The target was a DNA-packaging protein from Bacillota: MGELITLEDAKSYLRDTPPEDDKFIKDLLIKAARSFCETKLKRPLLAEKMTDETRWDIPEEVIVAMYMLIAHWYENRGVLGRVEGEIAFSVNALIGPYKFHSFGGS

The starting binder was a 114-residue nanobody: QVQLVETGGGLVQPGGSLRLSCTASGFIAEDALLTWYRQAPGKQRELVAVILRLNGWQNYTDSVRGRFTISRDNTKNMVYLQMNSLKPEDTAVYYCNVWGDDSWGQGTQVTVSS

In silico complex, binder last:
């Protein structure tokens, strides 16, 4: 129950999604989008995975980035999908300012 | 365009194991979802497994969860499917693809028969 974007949220954003896509959106797209953003941010996006040391307030830009990924993957599951669109550059620009930077490491 | 070539199919007995490989040529973006699909005769192609290129996050269709493992090697542009505890209903042509790409390779035949 910890996802920032619920199935209902995603379906509202995507519009006109048939019920047979619900499991795909819930079990794959929402989770993949969170996983992508967690890796880019180096910060947790599930409250249950946060510790006192890693707790943070998740900016709206992160939510927007997750929607962008979900929509990108959902809309490109068909004949005309193009993975060359490089959605990652747009997402990185949006959330990059919030990336955790460890001191002393690289 | 990415070109994907599947290998590793064959004939195995029920309960056996098989490892499929997929070689990609061309650029694959870090946001790519790398997939394995399968298609049995007379049936529609169905998603089997997915892996996020960026970090290895993976998921599976219910009928293979716990038996199949998808993996990738980004330095070699390879995607793999380790298939254990194979059943006759796993018999199909297996395809790898990048999510959203409408180009498909020839696939690799997996046949599970006693």
């Amino acid at each position: 129950m910890g996802e920032l974007i619920t199935l209902e949220d995603a379906k509202s954003y995507l519009r006109d999604t048939p019920p047979e896509d619900d499991k795909f959106i819930k079990d794959l797209l929402i989770k993949a989008a969170r996983s992508f953003c967690e890796t880019k941010l180096k910060r947790p996006l599930l409250a249950e995975k946060m510790t006192d040391e890693t707790r943070w307030d998740i900016p709206e830009e992160v939510i927007v980035a997750m929607y962008m990924l979900i929509a990108h993957w959902y809309e490109n599951r068909g004949v005309l999908g193009r993975v060359e669109g490089e959605i990652a550059f747009s997402v990185n620009a949006l959330i990059g300012p919030y990336k955790f930077h460890s001191f002393g490491g690289s | 365009q990415v070109q994907l070539v599947e290998t590793g199919g064959g004939l195995v007995q029920p309960g056996g194991s098989l490892r499929l490989s997929c070689t990609a040529s061309g650029f694959i973006a870090e946001d790519a979802l790398l997939t394995w699909y399968r298609q049995a005769p007379g049936k529609q192609r169905e998603l089997v497994a997915v892996i996020l290129r960026l970090n290895g996050w993976q998921n599976y269709t219910d009928s293979v969860r716990g038996r199949f493992t998808i993996s990738r090697d980004n330095t070699k542009n390879m995607v793999y499917l380790q298939m254990n505890s194979l059943k006759p209903e796993d018999t199909a042509v297996y395809y790898c693809n990048v999510w959203g790409d409408d180009s498909w390779g020839q696939g690799t035949q997996v046949t599970v028969s006693s």

The site was largely helical. The nanobody's CDR1 lay against target F36, W73, I87 and A88, CDR2 ran along the helical stretch from target D27 to K40, and CDR3 reached target F24, W73, N76 and R77. Numbering is sequential along each chain and follows no antibody scheme.

All structures and binding effects were computed, not measured. Each variant was built on and compared with the baseline, the best design up to that point, and every change refers to a binder residue.

## Variant 1: F27H and L33E

The CDR1 changes F27H and L33E were modeled together and appeared to impair binding severely. No reliable pose emerged. Binder F27 had lacked a steady contact, whereas L33 had rested on target W73. Burying a carboxylate beside that indole was a plausible cost, although the changes were not separated.

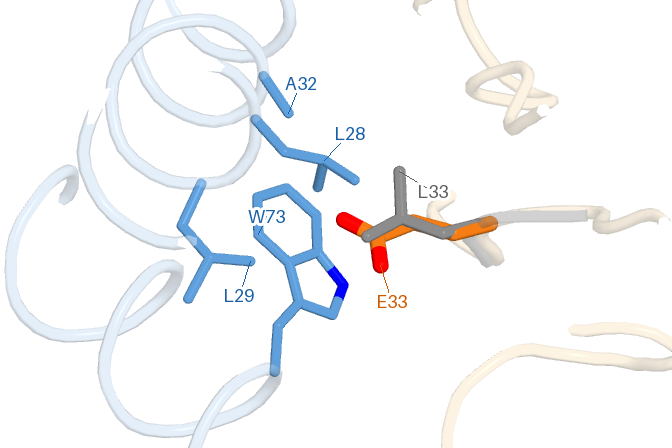
L33E, overlaid on the earlier pose, with the old side chain gray, the new one orange and target L28, L29, A32 and W73 blue. Here and below, any dashes link polar atoms that lie close in one sampled model; the description keeps to bonds found in a majority of the models.

## Variant 2: W57Y and N59V

For W57Y and N59V in CDR2, the prediction was much poorer binding, with no dependable placement on the target. Binder W57 had covered target L28, K31, A32 and S35, and N59 had hydrogen-bonded to the target D27 backbone. Tyrosine offers less surface and valine's side chain cannot form that bond, so either change could have contributed.

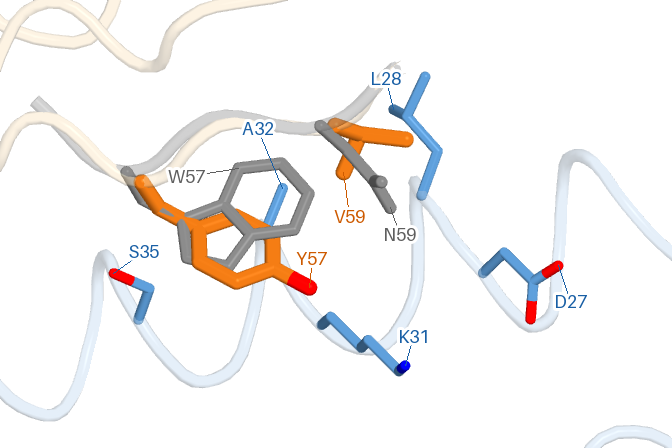
W57Y and N59V, overlaid on the earlier pose beside target D27, L28, K31, A32 and S35.

## Variant 3: L54V and G100N

Carrying L54V and G100N, the binder was predicted to interact far more weakly than the baseline, and its pose was uncertain. L54 in CDR2 had contacted target F36, T39 and K40, while G100 in CDR3 had shared a backbone hydrogen bond with target N76. Valine may have lacked the reach, or asparagine may have disturbed the loop.

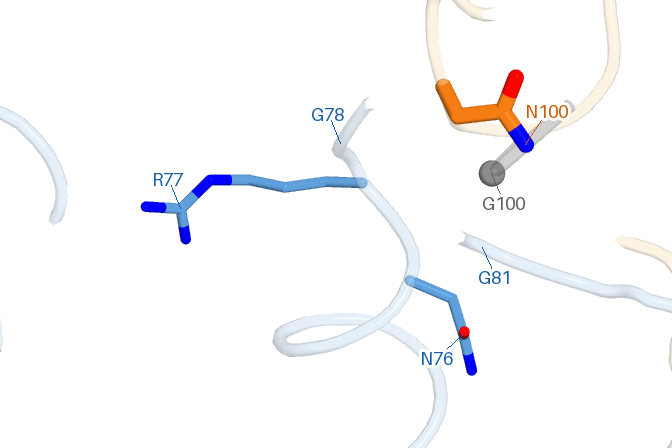
G100N, overlaid on the earlier pose near target N76, R77, G78 and G81.

## Variant 4: W99F

Modeled alone, W99F in CDR3 appeared to leave binding about the same, and it was not retained. Phenylalanine preserved the packing against target F24, W73 and R77 but lacked the indole NH that had bonded to the W73 backbone. A new hydrogen bond from binder D31 to target H72 may have compensated.

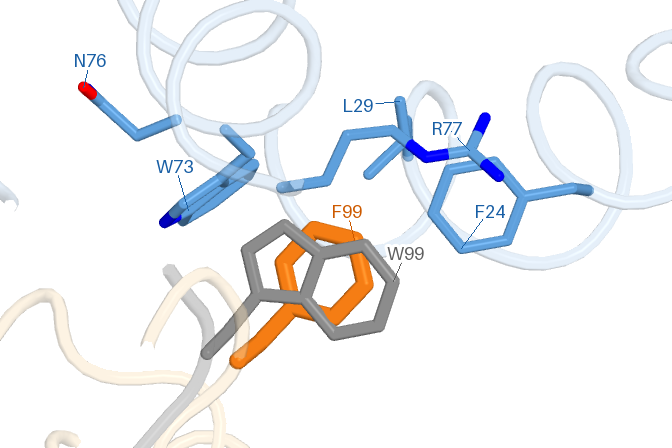
W99F among target F24, W73 and R77.

## Variant 5: L54K and D102Y

The computed result for L54K and D102Y was greatly impaired binding, without a credible pose. Binder D102 in CDR3 had only grazed target V79. Lysine at 54 put a positive charge where leucine had met target F36, T39 and K40, suggesting repulsion from K40, though the tyrosine could also have interfered.

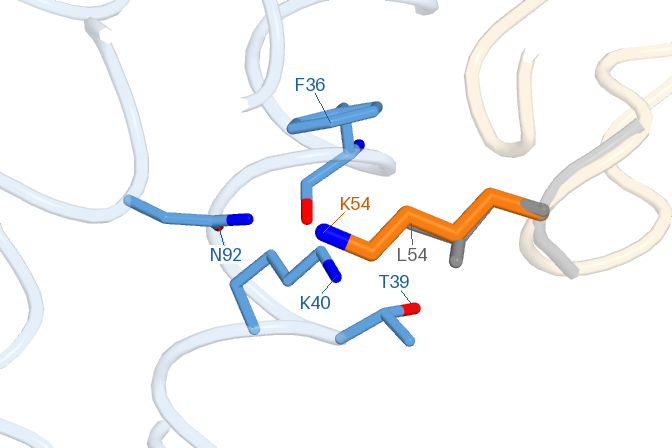
L54K, overlaid on the earlier pose beside target F36, T39 and K40.

## Variant 6: D31I

With D31I in CDR1, the predicted interaction was weaker than the baseline's. Isoleucine kept the contacts with target F36, I87 and A88 and the backbone bond to W73, and added L69, H72 and E84. However, binder E30 lost target A88, and binder W99 lost target R77. The wider contact did not explain the decline; aspartate may have better suited this partly polar pocket.

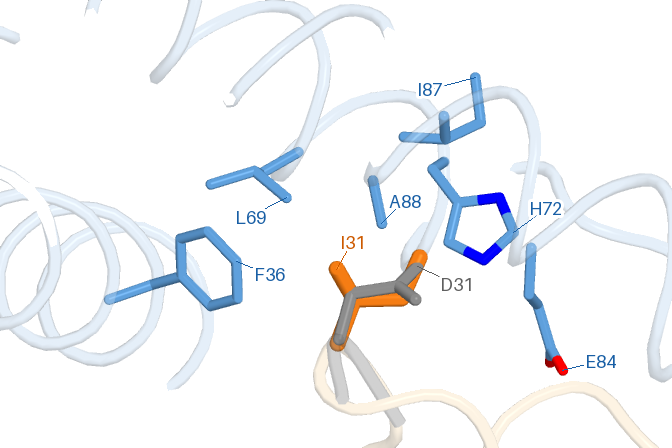
D31I among target F36, L69, H72, E84, I87 and A88.

## Variant 7: A29S and W99F

A29S and W99F, modeled as a pair, appeared to enhance binding and were carried into a new baseline. Serine in CDR1 brushed target G85 and A88, where alanine had made no steady contact. Binder F99 lay against target F24 and W73, and binder D31 again bonded to target H72. Since W99F alone had been neutral, serine probably contributed, either independently or together with phenylalanine.

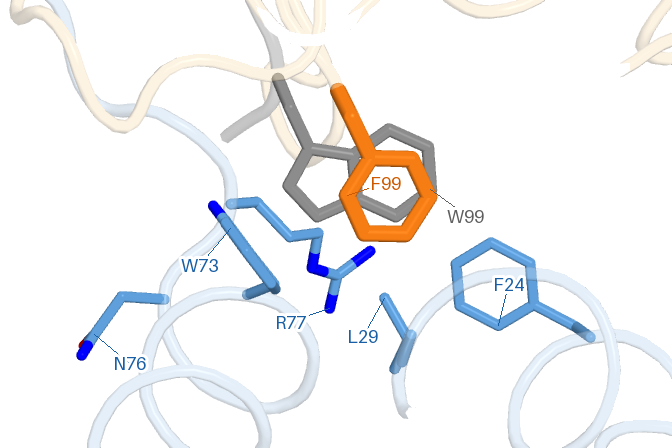
W99F beside target F24, L29 and W73.

## Variant 8: E30G and D101G

For E30G and D101G, the calculation gave sharply reduced binding and no trustworthy pose. Binder E30 had rested on target F36 and A88 and formed a salt bridge with K40, whereas binder D101 had no stable partner. Removing the glutamate was the likelier cause, although the glycines may also have loosened both loops.

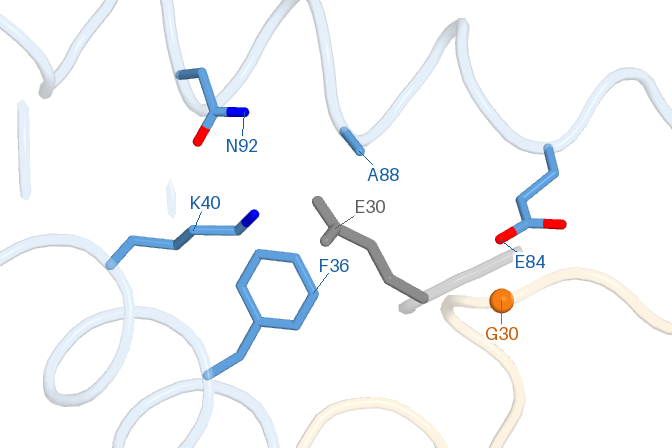
E30G near target F36, K40 and A88.

## Variant 9: E30D and F99W

Bearing E30D and F99W, the binder was expected to hold the target far less well than the baseline. Aspartate kept the salt bridge to target K40 but lost the packing on F36 and A88. Tryptophan regained target R77 and the W73 backbone bond. Glutamate's length may therefore have mattered alongside its charge, although the reversion confounded this reading.

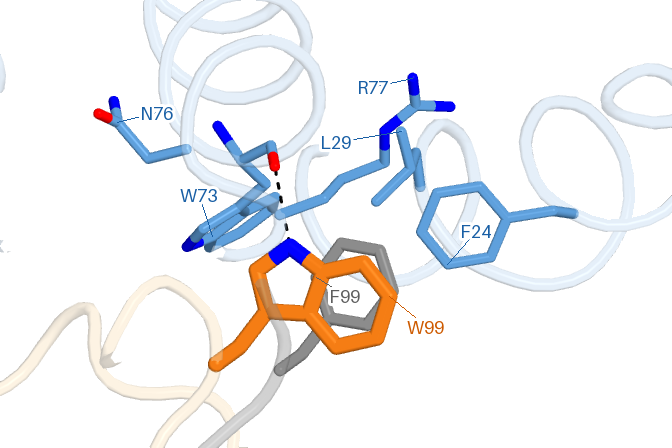
F99W among target F24, W73 and R77.

## Variant 10: D101N

When D101N in CDR3 was modeled, binding appeared to improve, and this variant became the baseline. Aspartate had lacked a steady contact, and asparagine only skimmed target V83. Elsewhere, binder L52 regained target W73, and binder G100 recovered its backbone bond with target N76. Removing the charge may thus have helped indirectly, by settling the loop.

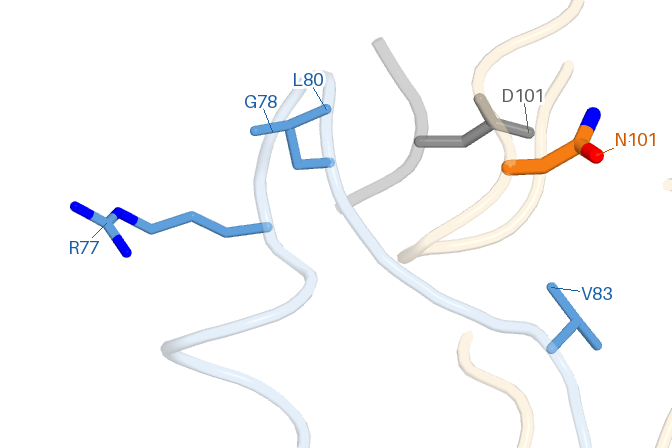
D101N near target R77, G78, L80 and V83.

## Variant 11: S29A and F99W

The prediction for the reversions S29A and F99W was impaired binding. Alanine contacted target E84, whereas serine had no persistent partner in this baseline. Tryptophan bonded to the target W73 backbone but lost phenylalanine's packing on that residue. This supported the serine and phenylalanine pairing without distinguishing their roles.

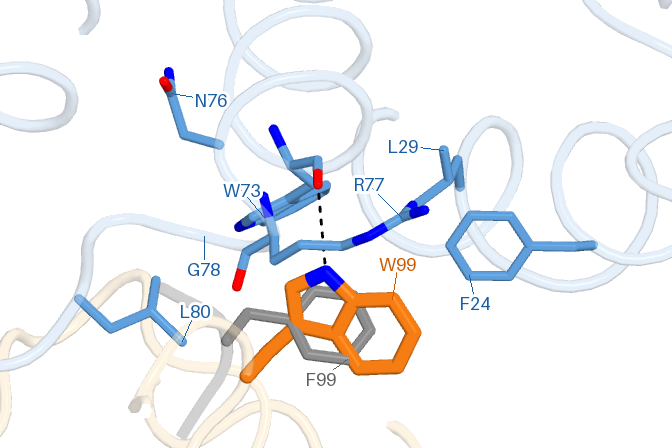
F99W beside target F24, W73, N76 and R77.

## Variant 12: V98A and G100R

Carrying V98A and G100R in CDR3, the binder formed a stronger predicted interaction, and both changes entered the baseline. Unlike valine, A98 settled against target L80, as did framework residues V2 and L4. Arginine exchanged glycine's bond to target N76 for packing on F24 and Y74 and a hydrogen bond to the Y74 backbone. Alanine may have made room for L80 while arginine extended the interface, but neither was tested alone.

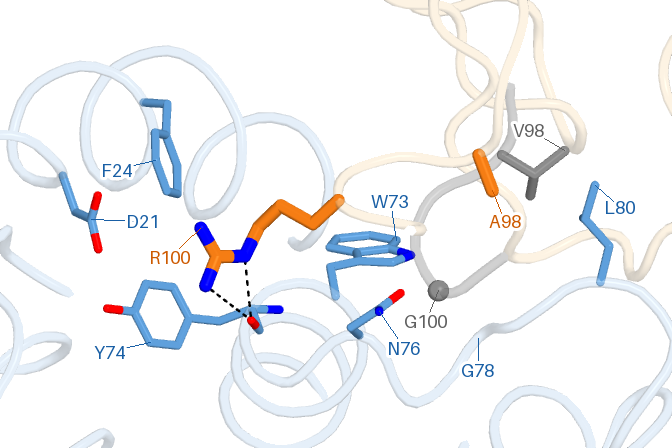
G100R and V98A near target F24, Y74 and L80, with the old binder overlaid on the new pose.

## Variant 13: E30Q and V50A

Modeled together, E30Q and V50A appeared to weaken binding greatly. Glutamine lost the salt bridge to target K40 and left F36 and A88 for E84. Alanine in CDR2 still touched target L28, as valine had, so the lost charge seemed the more probable cause. Binder R100 also lost target F24.

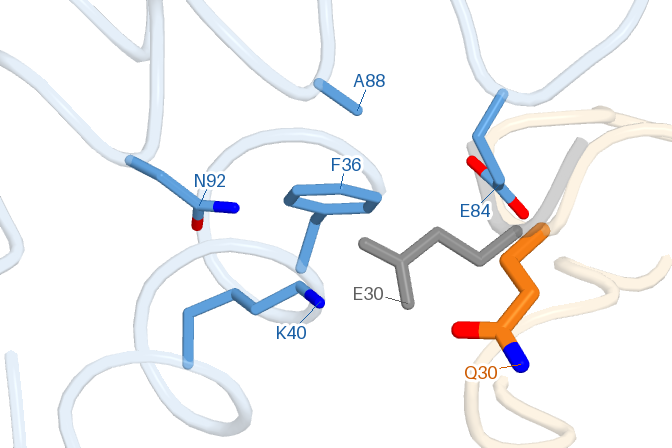
E30Q among target F36, K40, E84 and A88.

## Variant 14: F27V

For F27V, computed binding was essentially unaltered, and the baseline stood. Phenylalanine had lightly touched target G81, E84 and G85, while valine grazed only G81. The ring at this edge of CDR1 apparently contributed little.

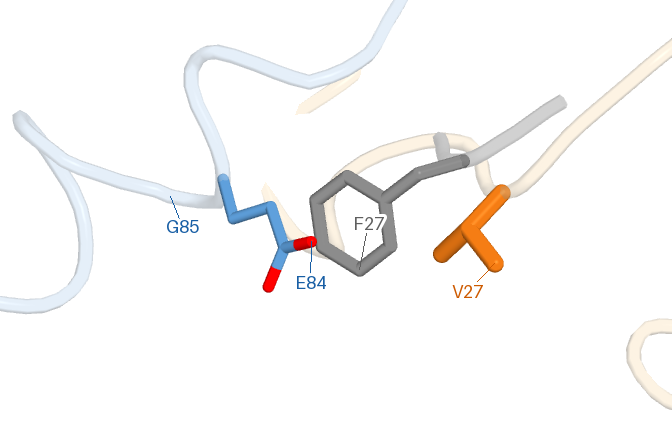
F27V near target E84 and G85.

## Variant 15: E30L and A98L

With E30L and A98L, the modeled interaction fell below that of the baseline. Binder L30 gave up target A88 and the K40 salt bridge and scarcely reached F36. Binder L98 kept target L80 and added G78. Any benefit from that added packing seemingly failed to offset the missing glutamate.

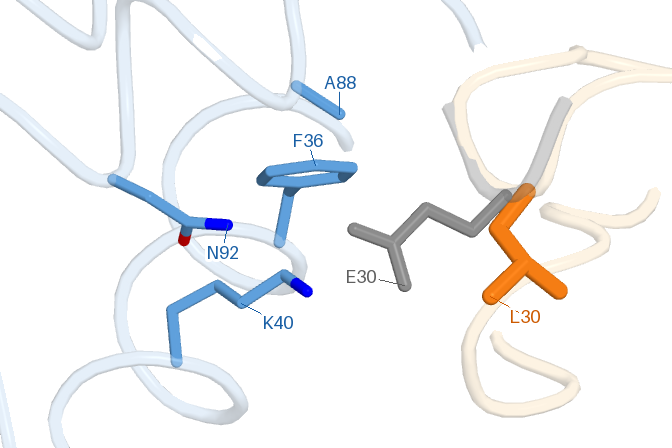
E30L beside target F36, K40 and A88.

## Variant 16: L54I and N55K

L54I and N55K in CDR2 appeared, when modeled, to impair binding severely, leaving no well-defined pose. Binder N55 had hydrogen-bonded to target S35 and T39, an arrangement that a long, charged lysine was unlikely to reproduce. Isoleucine's branching may also have disrupted leucine's fit against target F36, T39 and K40.

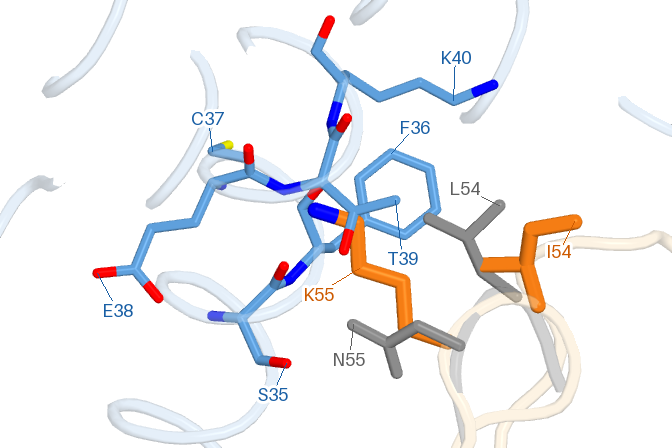
N55K and L54I, overlaid on the earlier pose beside target S35, F36, T39 and K40.

## Variant 17: L33M and D102L

The calculation for L33M and D102L indicated much weaker binding. Methionine kept target W73 but traded A32 for L29. Binder position 102, previously without a steady partner, now contacted target L80. The pose shifted, with binder V2 and L4 losing target L80 and binder E30 losing target F36. The new contacts may have displaced better ones.

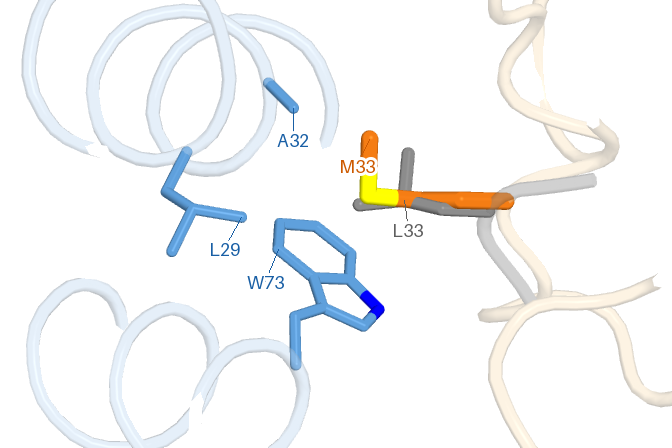
L33M among target L29, A32 and W73.

## Variant 18: L52I

Carrying L52I in CDR2, the binder was predicted to interact far more weakly than the baseline. Leucine had rested on target F36, whereas isoleucine met target A32, which binder L33 no longer contacted. Because the two side chains are isomers, the loss pointed to a requirement for shape as well as hydrophobicity.

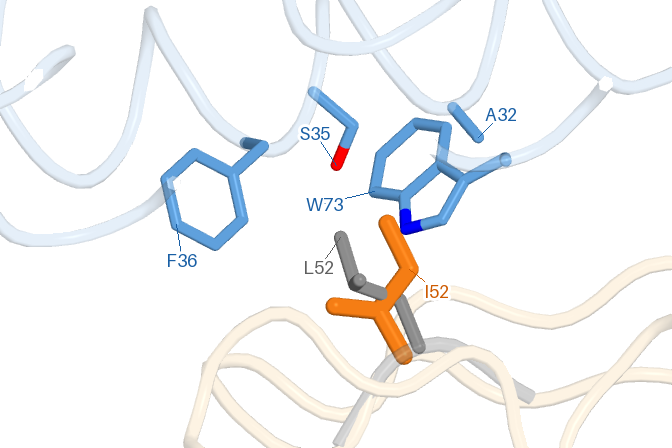
L52I among target A32, S35, F36 and W73.

## The final design and the target's preferences

The best design was variant 12, which carried A29S, V98A, W99F, G100R and D101N and was predicted to bind far better than the starting nanobody: QVQLVETGGGLVQPGGSLRLSCTASGFISEDALLTWYRQAPGKQRELVAVILRLNGWQNYTDSVRGRFTISRDNTKNMVYLQMNSLKPEDTAVYYCNAFRNDSWGQGTQVTVSS

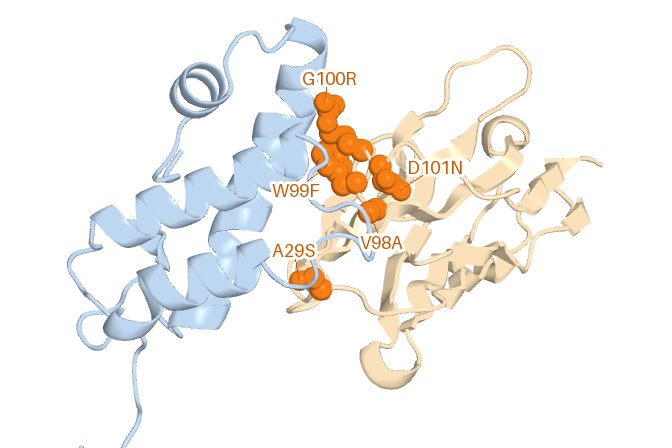
The final complex, with the target pale blue, the binder pale orange and side chains that differ from the start as orange spheres.

The predictions favored a close fit around target F36 and W73. In CDR1, this meant glutamate at 30, charged for target K40 and long enough to pack, aspartate at 31 beside target H72, and leucine at 33. In CDR2, it meant leucines at 52 and 54, hydrogen-bonding asparagines at 55 and 59, and a broad tryptophan at 57. Of these, only positions 31 and 52 were tested individually.

The predicted gains arose mainly in CDR3: neutral asparagine at 101, phenylalanine at 99 together with CDR1 serine 29, and a small alanine at 98 facing target L80 together with arginine at 100 reaching target Y74. The predictions disfavored variants that shortened or neutralized binder E30, made position 31 hydrophobic, placed charges at 33, 54 or 55, or introduced β-branched side chains at 52 or 54.